# Changing a minibinder against the iron-only hydrogenase system regulator

The target is the iron-only hydrogenase system regulator from Clostridia.

Target sequence: MEHLTIMGLRLDHRKDIAPKVQEVLTRYGDRILCRMGLPDPAKEDGIITLYMNTSVQETEEFSRELTAIDGVSVSHMRI

Starting binder: GKNYPVSVDLKVFPDDTEADKQAKRELALSLAEGLVDLAVPLAGKTPKDLEIKGVVVKEENGYISAVINFVIN

Predicted complex (target, then binder):
């Protein structure tokens, strides 16, 4: 594997976005090595952390699909 | 208080042995426990406010998953 992508998602639970986010994650499921989910109760947000085997281009496309969903924030890094 | 989940999913590879899978179950659970510990201060609470309601570890859809449901009072 050339590189590992670590991606953080913040999901605004005040919007009904979980099914939309899940649909995107499912389409990339073969590239997701680890997924962690936890709540941020004080902000009424969900937090998802992903470890992925994706190229730069795949990461950018995946990130764009996620941020197109209103209420989703994404940050990522390559290592 | 509200009921919250944390989850950890670790990918299962075709060549994983049963020993590999057992190690992943233990790791997934250990990480999930850490996420619960993180969620408590995020809620502005302390460990005494925490009540565990359920723990599930299973293999499904190509992942070994650990889910902990808890309440913060």
């Amino acid at each position: 594997m050339e590189h590992l992508t670590i991606m953080g998602l913040r999901l605004d639970h005040r919007k009904d976005i979980a099914p939309k986010v899940q649909e995107v994650l499912t389409r990339y499921g073969d590239r997701i090595l680890c997924r962690m989910g936890l709540p941020d109760p004080a902000k009424e947000d969900g937090i998802i952390t992903l470890y992925m085997n994706t190229s730069v281009q795949e990461t950018e496309e995946f990130s764009r699909e996620l941020t197109a969903i209103d209420g989703v924030s994404v940050s990522h890094m390559r290592i | 208080g509200k009921n919250y989940p944390v989850s950890v999913d670790l990918k299962v590879f075709p060549d994983d042995t049963e020993a590999d899978k057992q190690a992943k179950r233990e790791l997934a659970l250990s990480l999930a426990e850490g996420l619960v510990d993180l969620a408590v201060p995020l809620a502005g609470k302390t460990p005494k406010d925490l009540e565990i309601k359920g723990v599930v570890v299973k293999e499904e859809n190509g992942y070994i998953s650990a889910v902990i449901n808890f309440v913060i009072n």

All structures and binding outcomes here are computed predictions, not measurements.

## L to H at position 38, A to M at position 39

Q: How do histidine and methionine fare in the binder's first helix?

A: The variant scores below the starting binder, which remains the working design. Binder L38 originally rests against target L38, and binder A39 grazes target P39 and P41. The variant cannot be placed reliably. A polar ring may suit the target leucine poorly, or methionine may crowd the prolines.

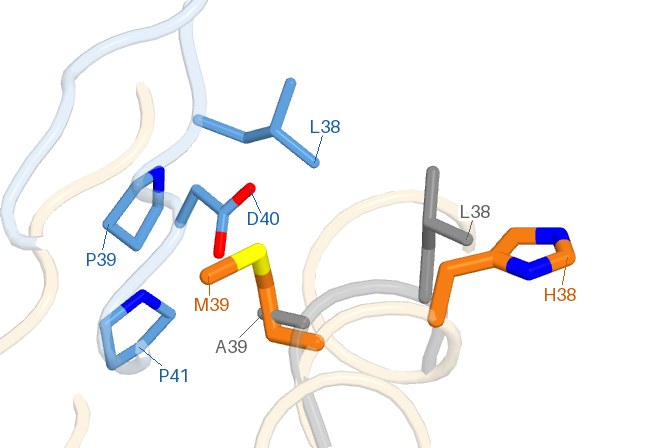
L to H at position 38 and A to M at position 39, overlaid on the earlier pose, with old side chains gray, new ones orange and target L38 through P41 blue. These views use one predicted model apiece and draw its polar contacts as dashes; the discussion ignores those that don't recur across predictions.

## V to A at position 6, N to D at position 61

Q: What follows from trimming a first-strand side chain and making a loop residue acidic?

A: Computed binding holds about level, and neither change is kept. Binder V6 lies against target L38, whereas A6 only brushes target G37, so the valine contact seems dispensable. Position 61 has no consistent target contact in either form.

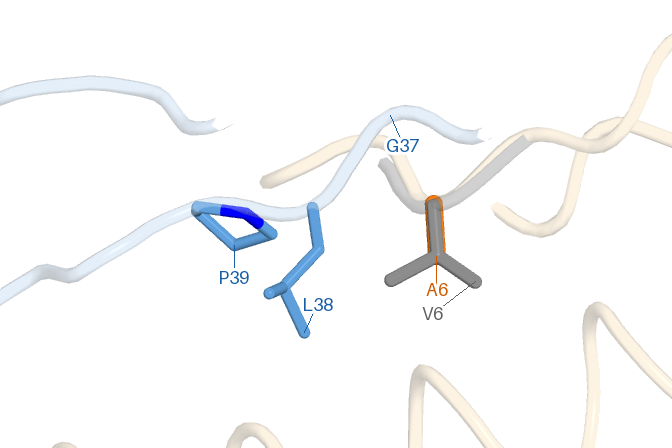
V to A at position 6, beside target G37, L38 and P39.

## Y to F at position 63, V to I at position 71

Q: What do these two conservative changes in the third strand do?

A: Predicted affinity increases, and this becomes the working design. Binder Y63 hydrogen-bonds to the backbone of target G29 and I32; F63, lacking the hydroxyl, leans on target I32 instead. Binder K11 gains a hydrogen bond to the target D30 backbone, while binder L35 loses contact with target L38.

Nonpolar packing and the lysine bond may outweigh the losses. Position 71 has no steady target contact, but an indirect contribution remains possible.

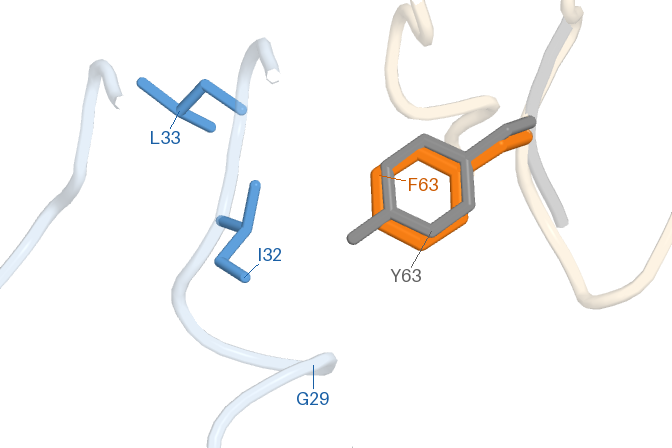
Y to F at position 63, with target G29, I32 and L33.

## F to Y at position 13, L to A at position 35

Q: What happens when a loop ring gains a hydroxyl and a helix leucine shrinks?

A: Computed binding goes down sharply, so both changes are dropped. In the working design, binder F13 covers target L33 and binder L35 meets target M36. The variant has no dependable pose. Alanine probably cannot reach the methionine, although the tyrosine may share the blame.

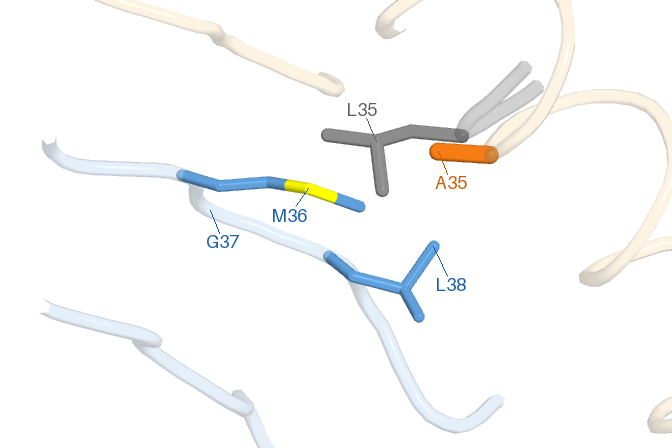
L to A at position 35, near target M36, G37 and L38.

## V to N at position 6, F to L at position 13

Q: How does an amide in the first strand combine with leucine in the loop?

A: The pair is expected to hurt and is set aside. Binder V6 and F13 touch target L38 and L33 respectively, but the variant's placement is too uncertain to give new contacts. Asparagine generally favors strands less than valine, and leucine lacks the broad aromatic face; either could matter.

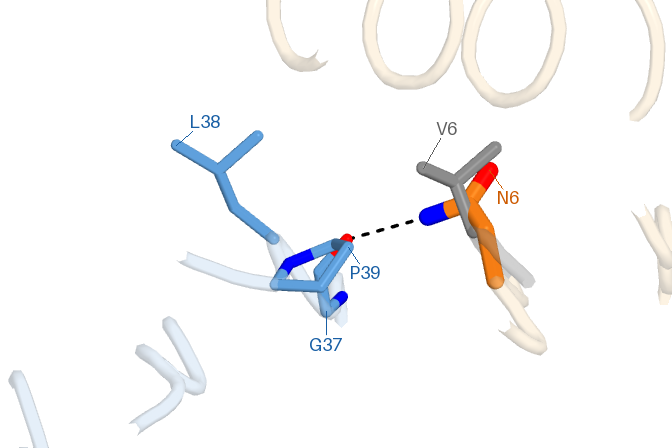
V to N at position 6, beside target G37, L38 and P39.

## P to A at position 5, V to T at position 6

Q: What comes of replacing these neighbors in the first strand?

A: The variant scores above the working design and replaces it. Binder A5, like the proline, only skims the target around G37 and P39, and T6 touches target L38 more lightly than valine does. Binder L35 shifts from target M36 to target L38.

These contacts do not clearly explain the gain. Removing proline restores a backbone NH and may regularize the strand, while threonine keeps valine's strand-friendly branching.

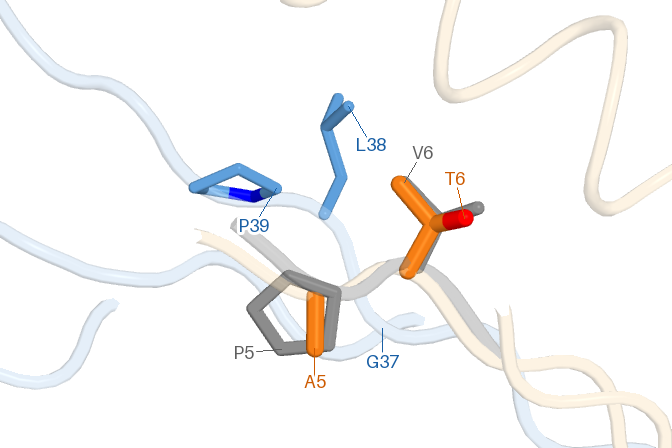
P to A at position 5 and V to T at position 6, with target G37, L38 and P39.

## L to I at position 42, V to L at position 57

Q: Does reshaping nonpolar side chains in the helix and second strand matter?

A: Predicted affinity decreases, and the working design stands. Binder L42 lightly touches target L38 through A42, while I42 presses on target D40 and P41. Position 57 makes no steady contact. Binder K2 gains a salt bridge to target E44, but binder A39 loses its packing against target P39. Isoleucine, branched near the backbone, may seat the helix less well.

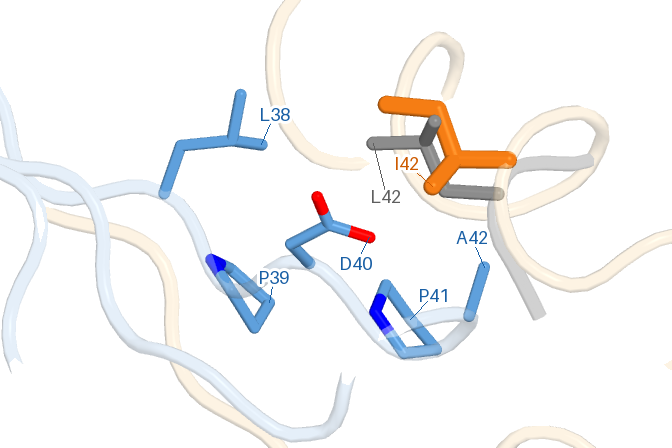
L to I at position 42, facing target L38 through A42.

## V to L at position 8, F to M at position 13

Q: What is the effect of a longer first-strand side chain and a flexible one in the loop?

A: Together they are predicted to destabilize the complex greatly, and neither is kept. Binder V8 sits by target M36 and binder F13 against target L33; no trustworthy pose emerges with their replacements. Leucine may crowd the paired strands, and methionine may substitute poorly for the ring.

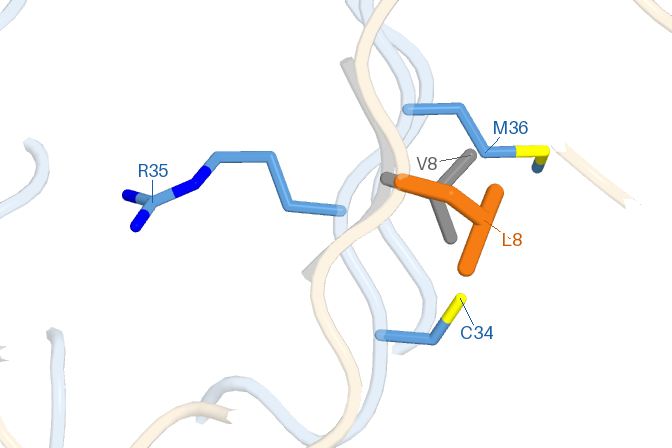
V to L at position 8, opposite target C34, R35 and M36.

## K to R at position 11, F to M at position 63

Q: How do arginine in the first strand and methionine in the third perform?

A: Computed binding goes down, leaving the working design unchanged. Binder R11 keeps lysine's backbone bond and packing with target L33, but hydrogen-bonds to the backbone of target G29 and I32 instead of D30. Binder M63 scarcely reaches target I32, where F63 rests, and binder A39 loses contact with target P39. Looser packing or the redirected bond could be responsible.

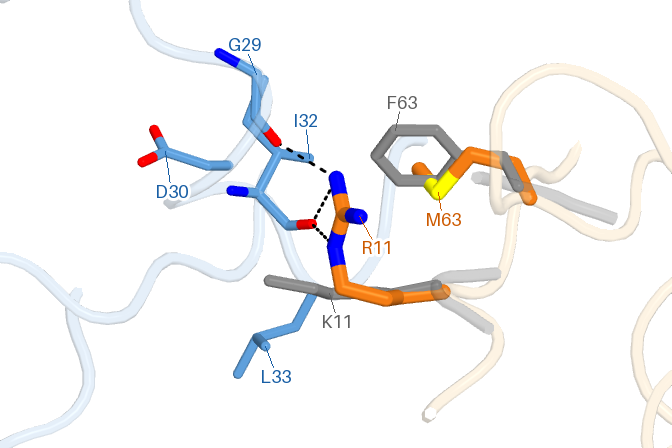
K to R at position 11 and F to M at position 63, with target G29, D30, I32 and L33.

## A to E at position 19, P to A at position 41

Q: What happens when the binder's helix gains a charge and loses a proline?

A: Predicted affinity increases greatly, and both changes enter the working design. Neither position holds a target contact before or after. Elsewhere, binder K2 forms a salt bridge with target E44, binder S7 adds a hydrogen bond to the target G37 backbone, and binder L35 regains target M36.

The effect appears indirect. Proline interrupts helical hydrogen bonding, so alanine may help the helix settle, though the glutamate's share cannot be separated.

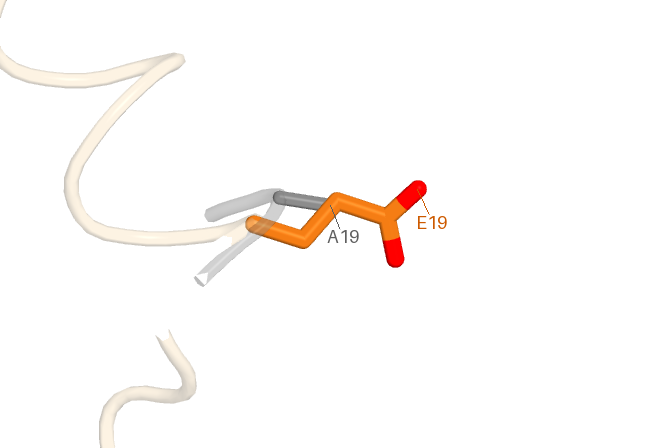
A to E at position 19, with no target residue near enough to draw.

## Y to W at position 4, L to W at position 35

Q: How does tryptophan fare in both the first strand and the helix?

A: This variant scores far below the working design and is discarded. Binder W4 still meets target P39 and P41, and binder W35 still meets target M36 and L38. Binder T6 gains a bond to the target G37 backbone and binder V8 closes on target M36, but binder L42 loses its contact with target L38. The bulky rings may displace the helix.

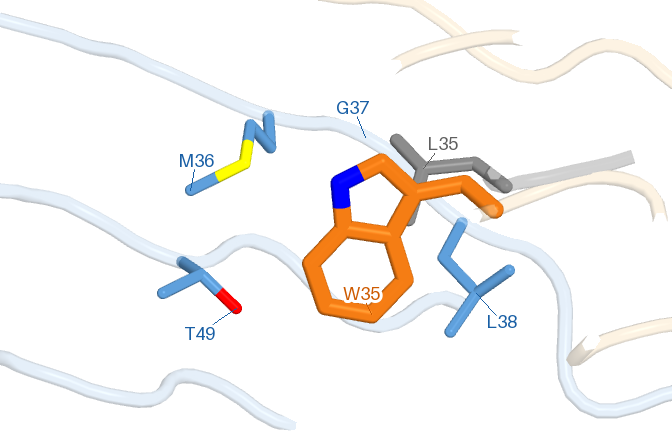
L to W at position 35, among target M36, G37, L38 and T49.

## S to L at position 7, K to R at position 11

Q: What do two larger side chains along the first strand do?

A: They are expected to hurt, so serine and lysine stay. Binder L7 retains the backbone pairing with target G37 but has no hydroxyl for serine's additional bond. Binder R11 keeps the target L33 contacts, yet lies against target D30 without bonding to its backbone. Both arginine variants lose that bond, suggesting lysine fits better.

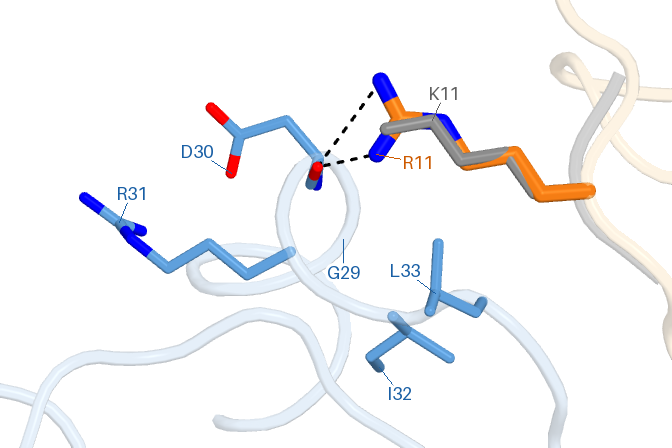
K to R at position 11, beside target G29 through L33.

## L to Y at position 10, F to M at position 13

Q: What if the first strand gains an aromatic ring while the loop gives one up?

A: Predicted affinity decreases, and the changes are not carried forward. Binder Y10 contacts target C34 as leucine does, but M13 lacks phenylalanine's hold on target L33. Binder V8 gains target M36, while binder K11, L35 and L42 lose contacts with target D30, M36 and L38 respectively. Such scattered losses suggest that the whole interface shifts.

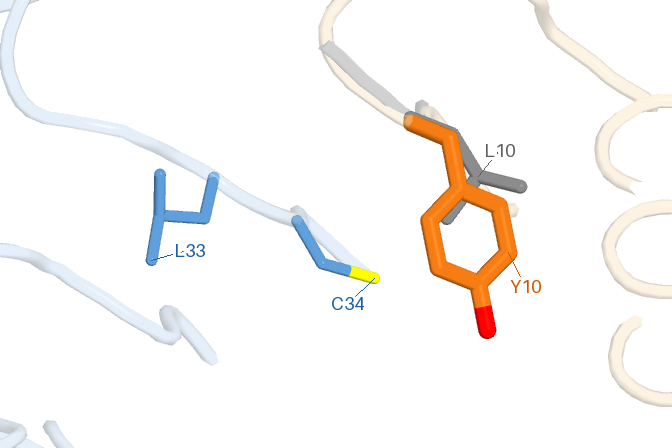
L to Y at position 10, next to target L33 and C34.

## L to F at position 31, A to K at position 43

Q: How does the complex respond to phenylalanine and lysine on the helix?

A: Computed binding falls steeply, and the working design stays. Binder F31 engages target M36, which L31 only grazes, and K43 touches target P41 as alanine does. Binder V8 also gains target M36, but binder L42 parts from target L38. As with the tryptophans, added bulk may disturb the helix's fit.

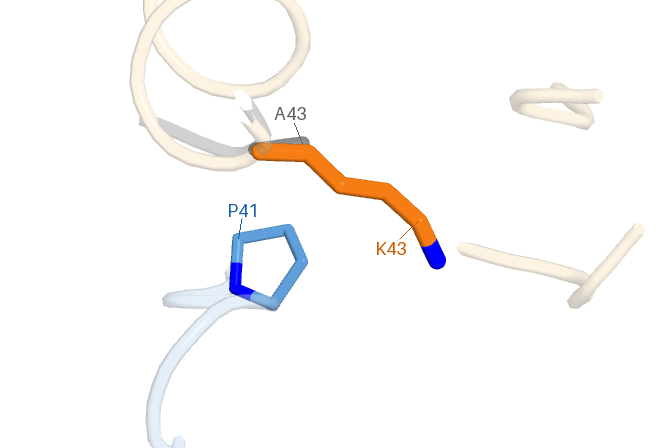
A to K at position 43, against target P41.

## L to T at position 35, A to Y at position 39

Q: What results from shrinking one helix side chain and enlarging another a turn away?

A: The pair is predicted to destabilize the complex severely and is rejected. Binder L35 spans target M36 and L38, and binder A39 fits against target P39; the variant yields no reliable arrangement. Threonine may be too short and polar, and tyrosine too large. Every replacement of L35 fares much worse, though always alongside another change.

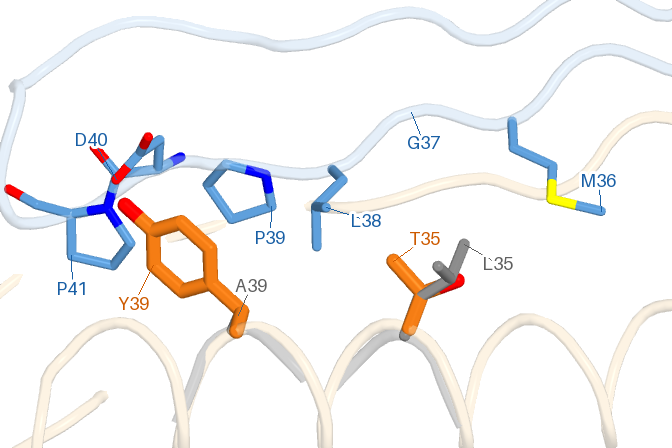
L to T at position 35 and A to Y at position 39, overlaid on the earlier pose, with target M36 through P41.

## S to T at position 7, V to A at position 8

Q: What do threonine and alanine do side by side in the first strand?

A: Predicted affinity is essentially unchanged, and the working design is retained. Binder T7 preserves both of serine's hydrogen bonds to target G37, consistent with the hydroxyl being useful. Binder A8, like valine at this stage, only brushes target R35 and M36, so little seems to be lost.

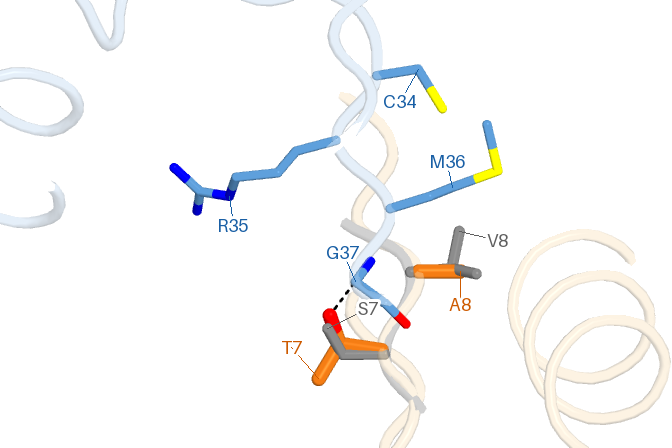
S to T at position 7 and V to A at position 8, along target C34 through G37.

## A to V at position 66, I to E at position 71

Q: How do added branching and charge in the third strand affect the design?

A: The variant scores about even with the working design and is not adopted. Neither position contacts the target consistently, before or after. Binder F13 loses its packing on target L33 without evident cost, so that contact alone may not explain the earlier results at position 13.

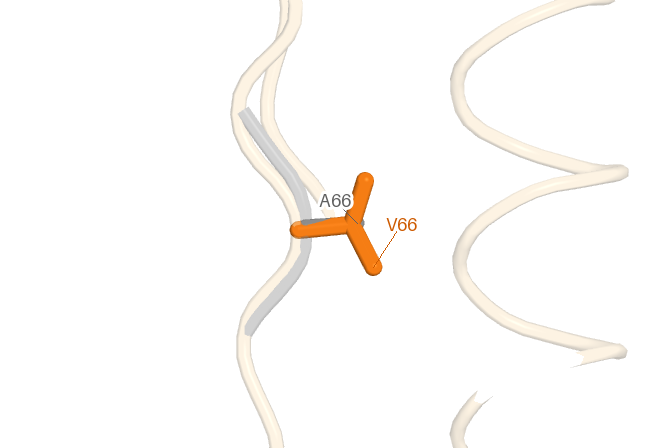
A to V at position 66, with no target residue within drawing range.

## The final design and what the target wants

The best design overall comes from the variant with A to E at position 19 and P to A at position 41. It also carries A5, T6, F63 and I71, scores far above the start, and has a confidently predicted interface.

Final sequence: GKNYATSVDLKVFPDDTEEDKQAKRELALSLAEGLVDLAVALAGKTPKDLEIKGVVVKEENGFISAVINFIIN

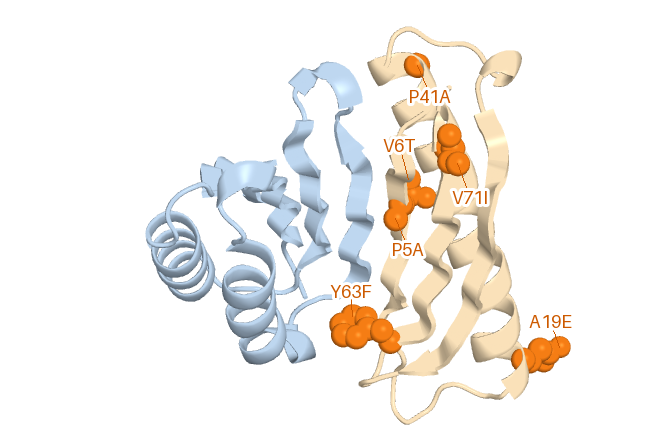
The final complex, with the target pale blue, the binder pale orange and side chains that differ from the start as orange spheres.

The predictions favor a binder strand whose S7, D9 and K11 pair backbone to backbone with target G37, R35 and L33. Its side chains add polar links: a small hydroxyl at 7 for target G37, lysine at 11 for the target D30 backbone, and salt bridges from D9 and K2 to target R35 and E44.

Around that strand, they favor closely fitted nonpolar groups. Binder leucines 35, 38 and 42 cover the patch formed by target M36 and L38, and binder L10 meets target C34. Alanines 39 and 43, with Y4, face target P39 and P41, while phenylalanines 13 and 63 rest on target L33 and I32.

The predictions also favor the variants without proline at binder positions 5 and 41. They disfavor those that replace L35 or F13, put arginine at 11, or add bulk at 8, 10 or the helix's contact face. Because the changes come in pairs, each single-position preference remains an inference.